A loop glutamate is the most distinctive residue of this site on the BolA-like protein from Oomycota: in the starting complex with an antibody Fv, it has a heavy-chain lysine as a partner and a heavy-chain aspartate as a like-charged neighbour. All structures here are models, and every verdict on binding is computed from them rather than measured.

Target sequence: MNVVTPAQLEAKIRQEIGAALVEAVELSDGCGSKFSLVVVHEGFEGQSLLERQRRVNDCLKEEMKQIHALQMKTWTPLQYKQKTQKKMPSSDTSELSREQ

Starting Fv: VH: QVQLVQSGAEVKKPGSSVKVSCKASGYTFTSYDIHWVRQAPGQGLEWIGVIEPEEDLTAYNQKFKGRATITADKSTSTAYMELSSLRSEDTAVYYCARKVPPKKDYDPILGVWGQGTLVTVSS VL: QIQLTQSPSSLSASVGDRVTITCSASSSISYLYWYQQKPGKAPKAWIYKTSNLESGVPSRFSGSGSGTDYTLTISSLQPEDFATYYCQQRSDVYYTFGGGTKVEIK

Predicted structure:
């Protein structure tokens, strides 16, 4: 069984949700069992926190079978900018036009 | 049905302030940002700023930073835009607006608009 | 800050004409948005993500473009298309509108 990695989570979320920014950090020592996620997506506007989290969990349904703990922040671009004081990537590669 | 209903027209003197209201109905107020856009007579659209109403997070067009203040009252589902130190150039129709419901990815288009509030600044 | 320049600022055309209006960005953007506004009314969302028509927009409208150069085309102008059209983009969290193109029917 392959160990789940931050890069795998990031790629899958970018591909299936089309998020502008995805940052995954492993909190376990390479065991692939604990992660922290920041998912930034304009399409979260209009969705409750629960709806956003369900959307990410559904995306990661197979990976969740191995993950024991997942912390997530599901932000709109405005939330990301104001909570981190970082500039959103404009139309960079995270745009993932394939989602279209 | 989703609606944004704005306060009535105002006539103001230079140097004063105006506060325009935007009452939302037909959706969960805290789930959508509220944008403010103005249009001077015979002119184009100009974005002022935005508020995320759950946590009062804001961003402004730099042109208006220091003069515009956007706020929200969750208990009345109402957003406000206050513009201070008014000049004749601030004469415009002021709109509040909200994005359309999310589609499959990025959609920053503003699809729900208030009826507009005329603010006239004259001596 | 990205600036959007619309051209022409106004035009007159006859019913049935093909009309093209342009929106040029000062630097590359991923998507452009279009609004239609009639006198005395709020703007209406018209075209999203460069080429997708909003609900209720007639199929004679189309949008195209990439990078810095974008167009809105009306294949056969109708009397109800008299309006001003604005382009819009979002960079970071900041919205920018073009100056508008007023379309008048001869």
């Amino acid at each position: 069984m392959n160990v789940v990695t931050p890069a795998q989570l990031e790629a899958k979320i970018r591909q299936e949700i089309g998020a502008a920014l995805v940052e995954a950090v492993e909190l376990s020592d390479g065991c692939g069992s604990k992660f922290s996620l920041v998912v930034v997506h304009e399409g979260f506007e209009g969705q409750s926190l629960l709806e956003r989290q369900r959307r990410v969990n559904d995306c990661l349904k197979e990976e969740m079978k191995q993950i024991h703990a997942l912390q997530m922040k599901t932000w709109t671009p405005l939330q990301y900018k104001q909570k981190t004081q970082k500039k959103m990537p404009s139309s960079d590669t995270s745009e993932l036009s394939r989602e279209q | 049905q989703v609606q944004l209903v704005q306060s009535g027209a105002e006539v103001k003197k230079p140097g004063s302030s105006v506060k325009v209201s935007c009452k939302a109905s037909g959706y969960t107020f805290t789930s959508y940002d509220i944008h403010w856009v103005r249009q001077a007579p015979g002119q184009g659209l100009e974005w002022i700023g935005v508020i995320e109403p759950e946590e009062d997070l804001t961003a402004y067009n730099q042109k208006f930073k220091g003069r515009a203040t956007i706020t929200a009252d969750k208990s009345t589902s109402t957003a406000y835009m206050e513009l201070s130190s008014l000049r004749s150039e601030d004469t415009a129709v002021y709109y509040c607006a909200r994005k359309v419901p999310p589609k499959k990815d990025y959609d920053p288009i503003l699809g729900v608009w208030g009826q507009g509030t005329l603010v006239t600044v004259s001596s | 800050q990205i600036q959007l320049t619309q051209s022409p600022s106004s035009l007159s055309a006859s019913v049935g004409d093909r009309v093209t209006i342009t929106c040029s960005a000062s630097s590359s953007i991923s998507y452009l948005y279009w609004y239609q506004q009639k006198p005395g009314k709020a703007p209406k969302a018209w075209i999203y993500k460069t080429s997708n028509l909003e609900s209720g927009v007639p199929s004679r409208f189309s949008g195209s473009g990439s990078g810095t150069d974008y167009t809105l085309t009306i294949s056969s102008l109708q009397p109800e298309d008299f309006a001003t059209y604005y382009c819009q983009q979002r960079s970071d969290v900041y919205y920018t509108f073009g100056g508008g193109t007023k379309v008048e029917i001869k």

Numbering runs sequentially along each chain, without an antibody scheme.

## Mutant 1: heavy-chain 31

S to H at position 31 of the heavy chain is worth a look, because it improves predicted binding. This CDR-H1 serine lies against target G46, with a hydrogen bond between their backbones. Histidine keeps both contacts and reaches on to target Q47 and S48, so the gain probably comes from covering more of that loop. The edit is carried forward.

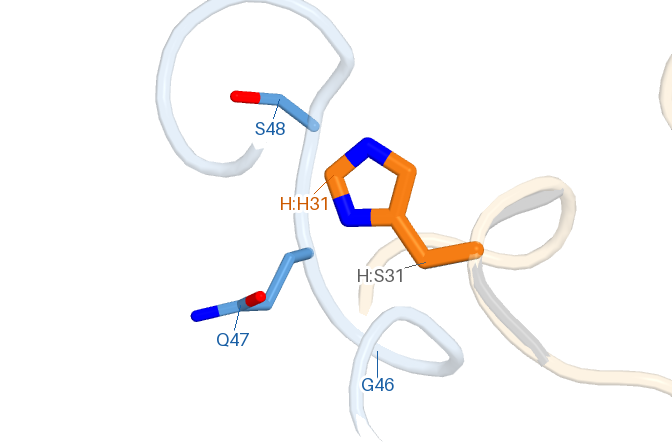
Heavy-chain S to H at position 31, with the old side chain gray, the new one orange and target G46, Q47 and S48 blue. Each close-up shows one of several predicted models, with close polar atoms joined by dashes; the text goes by what most predictions agree on, which may be fewer bonds.

## Mutant 2: heavy-chain 32

Y to R at position 32 of the heavy chain is classed as affinity-reducing in the model. Tyrosine rests on target E45 and G46. Arginine stays on E45 and bonds to its backbone, but leaves G46. The pose shifts, and although contacts form elsewhere, heavy-chain H31 loses target S48. A flat ring may fit this loop better, and tyrosine stays.

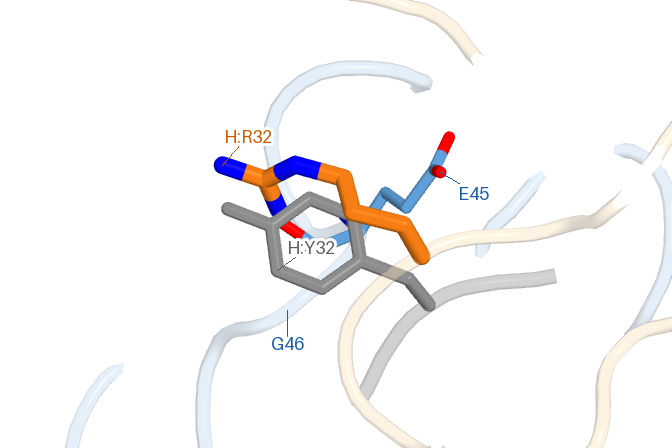
Heavy-chain Y to R at position 32, beside target E45 and G46.

## Mutant 3: heavy-chain 33

The heavy-chain change of D to Y at position 33 seems to hurt predicted binding badly. Tyrosine removes the like charge beside target E45, keeps the backbone hydrogen bond, bonds to target T76 and touches L78. However, heavy-chain Y32 loses target E45 and heavy-chain V50 loses L78. The larger ring may be displacing its neighbours, and the edit is dropped.

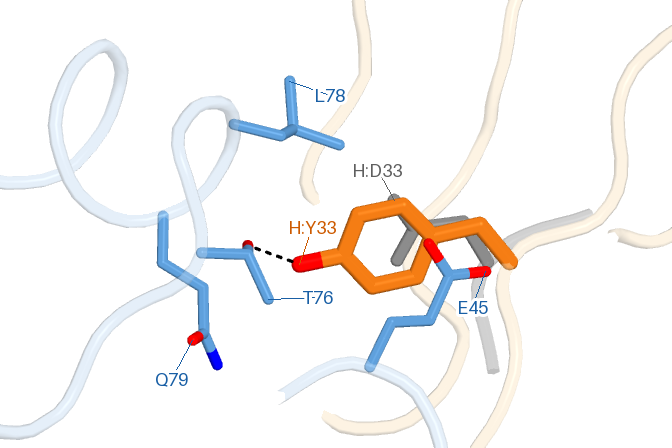
Heavy-chain D to Y at position 33, with target E45, T76, L78 and Q79.

## Mutant 4: heavy-chain 51, light-chain 30

With heavy-chain I to F at position 51 and light-chain S to Y at position 30, the modelled grip loosens sharply. The isoleucine only grazes target L78, and phenylalanine finds no lasting contact. In CDR-L1, serine's hydrogen bonds to target S91 and D92 give way to tyrosine packing against target D92, T93 and L96. Either edit could be responsible, and neither is kept.

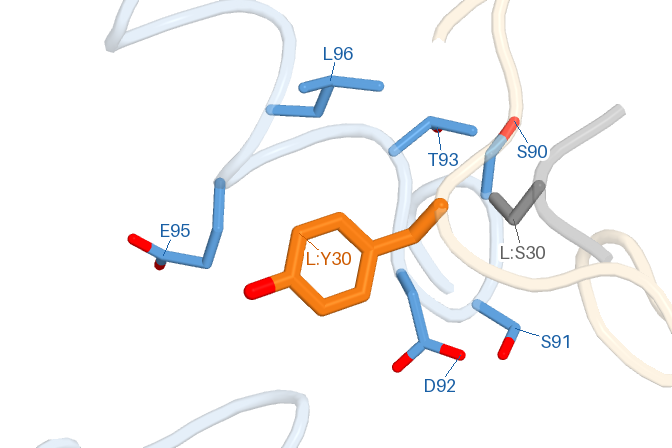
Light-chain S to Y at position 30, with target S91, D92, T93 and L96.

## Mutant 5: light-chain 30

It seems that the light-chain mutant with S to N at position 30 binds about as strongly as the running best in the model. Asparagine still touches target D92 but loses serine's hydrogen bonds to target S91 and D92, which suggests that those bonds contribute little. Serine stays.

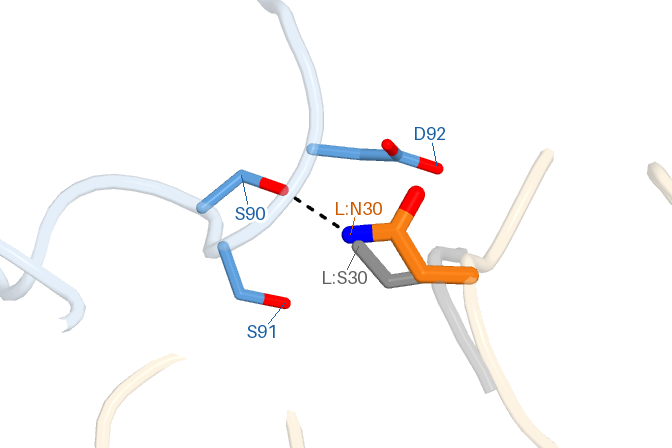
Light-chain S to N at position 30, near target S90, S91 and D92.

## Mutant 6: heavy-chain 52 and 106

The heavy-chain pair of E to D at position 52 and Y to P at position 106 deserves a look, because it improves predicted binding. In CDR-H2, glutamate only skims target L78 and Q79, whereas the shorter aspartate hydrogen-bonds to Q79, as heavy-chain E55 now does too. In CDR-H3, tyrosine touches only target E42, while the compact proline sits against H41, E42 and G43. This comparison cannot divide the credit, and both edits are carried forward.

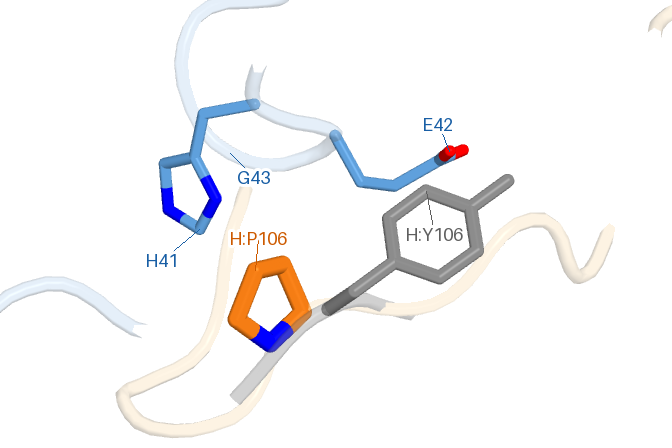
Heavy-chain Y to P at position 106, with target H41, E42 and G43.

## Mutant 7: heavy-chain 107, light-chain 90

The mutant with heavy-chain D to W at position 107 and light-chain R to A at position 90 is predicted to be affinity-reducing. Tryptophan lies on target E42 and G43, where aspartate hardly reached E42. Alanine gives up arginine's salt bridge to E42 and only brushes target E45 and G46. The lost bridge is a plausible cause, but two edits and a different pose leave that uncertain. Both are dropped.

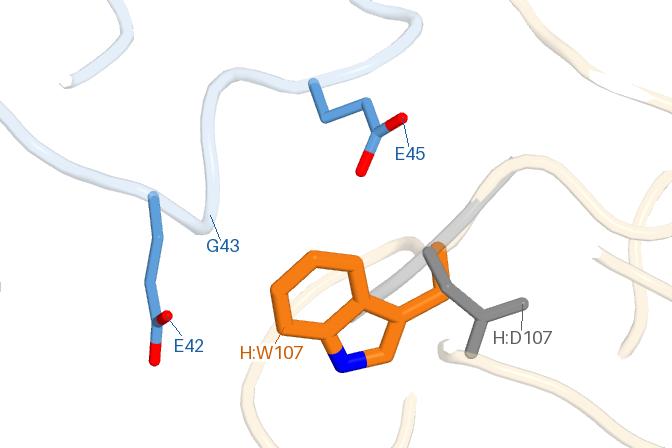
Heavy-chain D to W at position 107, with the old binder laid onto the new pose near target E42, G43 and E45.

## Mutant 8: heavy-chain 105

The heavy-chain change of D to N at position 105 seems to hurt predicted binding greatly, though the mutant cannot be placed reliably on the target. The aspartate has no persistent target partner, so contacts do not explain the result. The running best is unchanged.

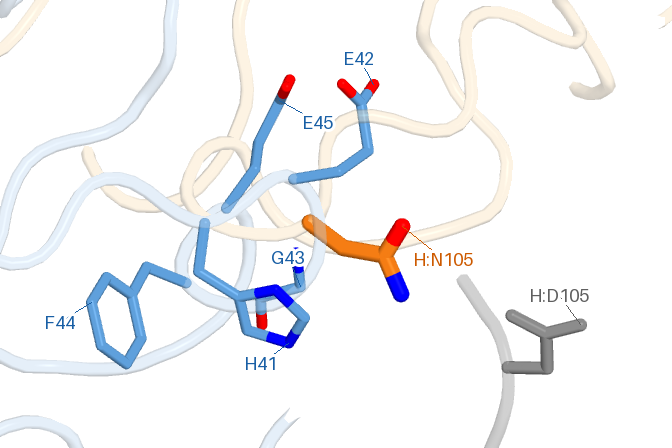
Heavy-chain D to N at position 105, laid onto the earlier design's pose, with target H41 through E45.

## Mutant 9: heavy-chain 107

With heavy-chain D to S at position 107, the predicted grip tightens. Both side chains only graze target E42, while elsewhere light-chain Y31 gains contact with target D92. Removing a negative charge near E42 may help, although the local contacts show no clear difference. Serine joins the running best.

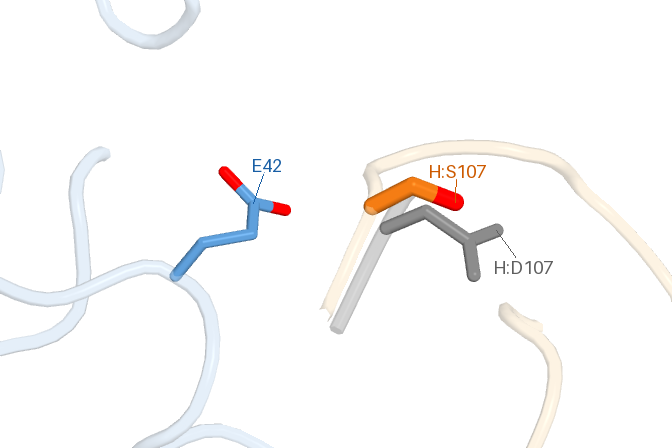
Heavy-chain D to S at position 107, beside target E42.

## Mutant 10: heavy-chain 105 again

Heavy-chain D to N at position 105, now alongside S107, seems to give about the same predicted affinity as the running best. Neither side chain holds a target contact, and light-chain Y31 loses target D92 at little apparent cost. The earlier penalty may therefore reflect the surrounding sequence or the uncertain pose. Aspartate stays.

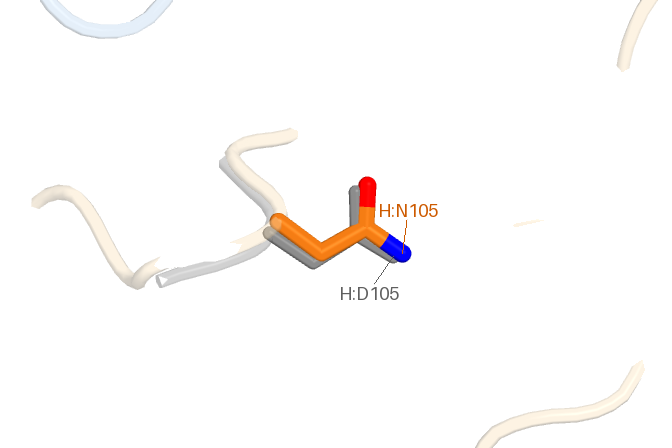
Heavy-chain D to N at position 105, with no target residue close enough to draw.

## Mutant 11: light-chain 30

Light-chain S to E at position 30 is worth a look, because it leaves predicted binding about where it was. In the running best, serine now only skims target S90 and D92. Glutamate touches target S91 and hydrogen-bonds to it, yet gaining a bond here appears to matter as little as losing one. The edit is not kept.

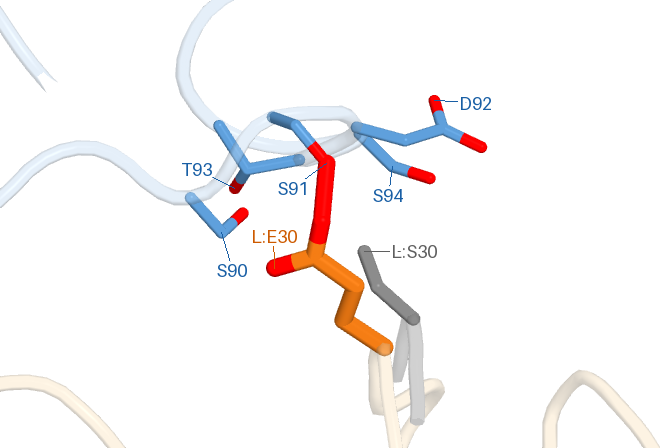
Light-chain S to E at position 30, with target S90 through S94.

## Mutant 12: heavy-chain 32, light-chain 49

Heavy-chain Y to L at position 32 with light-chain K to N at position 49 is classed as strongly affinity-reducing in the model. Leucine keeps tyrosine's contacts with target E45 and G46, but heavy-chain H31 loses target Q47. Asparagine loses lysine's marginal contact with target D92, which light-chain Y31 also leaves, while light-chain V93 gains target P77. This fits a preference for the ring at position 32, but the lysine could matter too. Neither edit is kept.

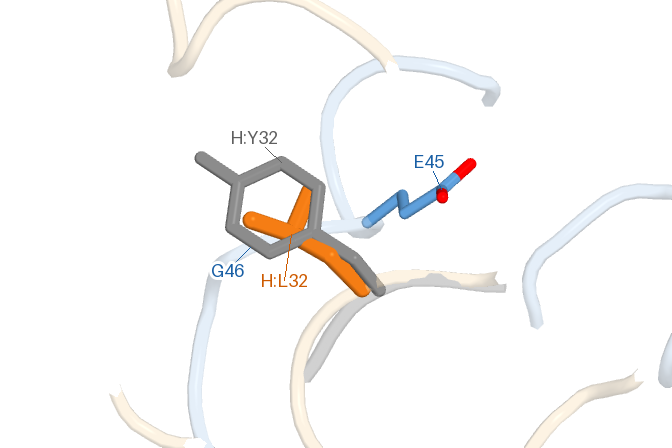
Heavy-chain Y to L at position 32, beside target E45 and G46.

## Mutant 13: heavy-chain 108, light-chain 30

Combining heavy-chain P to H at position 108 with light-chain S to Y at position 30 seems to hurt predicted binding severely. Beforehand, proline rests on target E42 and serine scarcely reaches target S90 and D92. The mutant has no trustworthy pose, so its contacts cannot be read or the blame assigned. Both edits are dropped.

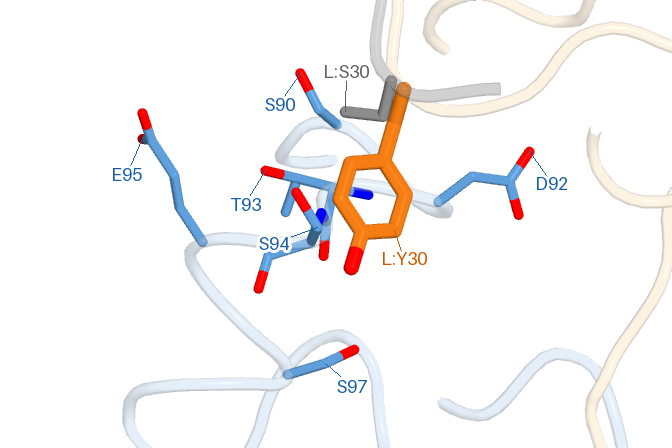
Light-chain S to Y at position 30, laid onto the earlier design's pose near target S90, D92, T93 and E95.

## Mutant 14: heavy-chain 106

With heavy-chain P to Y at position 106, the modelled grip loosens. The restored tyrosine touches target H41 and G43 but lacks proline's contact with E42. Because heavy-chain D52 remains, this reversion shows that proline contributes in its own right, perhaps by holding CDR-H3 snugly against the target. Proline stays.

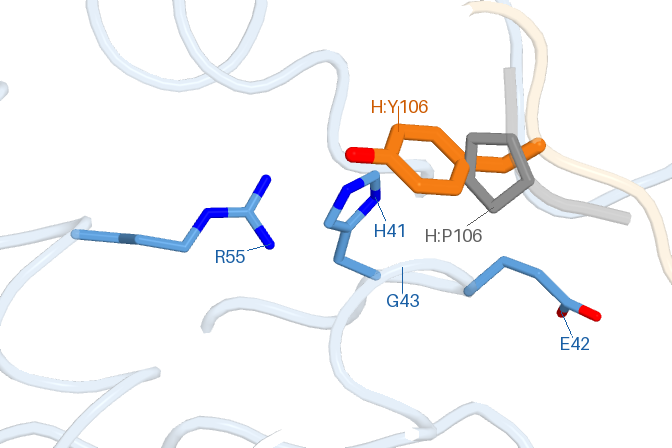
Heavy-chain P to Y at position 106, with target H41, E42, G43 and R55.

## Mutant 15: light-chain 90

It seems that the light-chain mutant with R to K at position 90 binds far less strongly than the running best in the model. Lysine preserves the salt bridge to target E42, but heavy-chain P106 loses contact with that glutamate. Charge alone appears insufficient, and arginine's longer reach and flat guanidinium may position E42 against CDR-H3. Arginine stays.

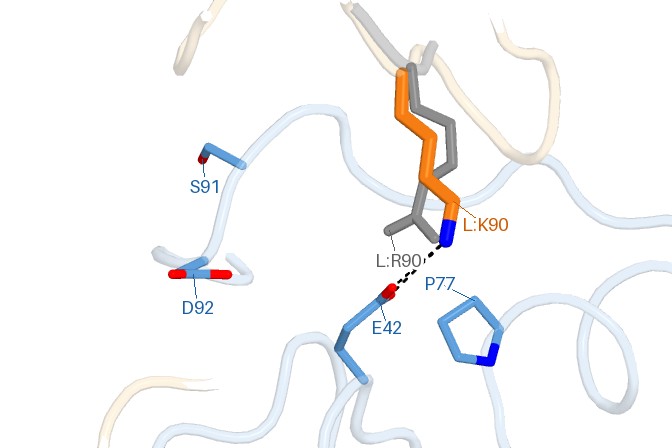
Light-chain R to K at position 90, with target E42, P77, S91 and D92.

## The resulting design

The overall best is mutant 9, predicted to bind far better than the starting Fv. Its edits are all in the heavy chain: S to H at position 31, E to D at position 52, Y to P at position 106 and D to S at position 107.

Final Fv: VH: QVQLVQSGAEVKKPGSSVKVSCKASGYTFTHYDIHWVRQAPGQGLEWIGVIDPEEDLTAYNQKFKGRATITADKSTSTAYMELSSLRSEDTAVYYCARKVPPKKDPSPILGVWGQGTLVTVSS VL: QIQLTQSPSSLSASVGDRVTITCSASSSISYLYWYQQKPGKAPKAWIYKTSNLESGVPSRFSGSGSGTDYTLTISSLQPEDFATYYCQQRSDVYYTFGGGTKVEIK

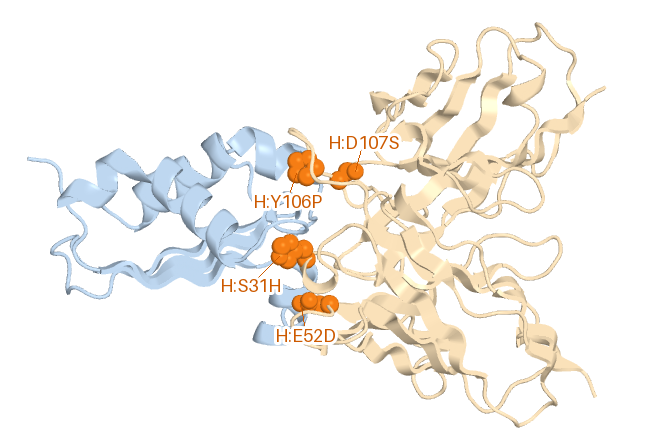
The whole final complex, with the target pale blue, the binder pale orange and side chains that differ from the start as orange spheres.

## What the target wants

Around target E42 and E45, the predictions favor positive partners with a close fit. Light-chain position 90 prefers arginine, and heavy-chain K99, never varied, bridges both glutamates. Nearby, the favored heavy chain has proline at 106, a small neutral serine at 107 and its original proline at 108. Along target E45 to S48, it has histidine at 31, tyrosine at 32 and aspartate at 33, despite that residue's charge.

On the helical patch, the favored design offers acidic side chains: heavy-chain D52 and E55 bond to target Q79, E55 also pairs with target K83, and light-chain D92 pairs with target K81. Heavy-chain V50 and L57 and light-chain V93 add nonpolar packing, though none of these positions is tested alone.

The predictions argue against a bulky ring at heavy-chain 33 or 106, replacing heavy-chain Y32, and treating lysine as equivalent to light-chain R90. Polar swaps at light-chain 30 gain nothing, and tyrosine there appears only in pairs that fare much worse. A new contact is best judged together with what its neighbours lose.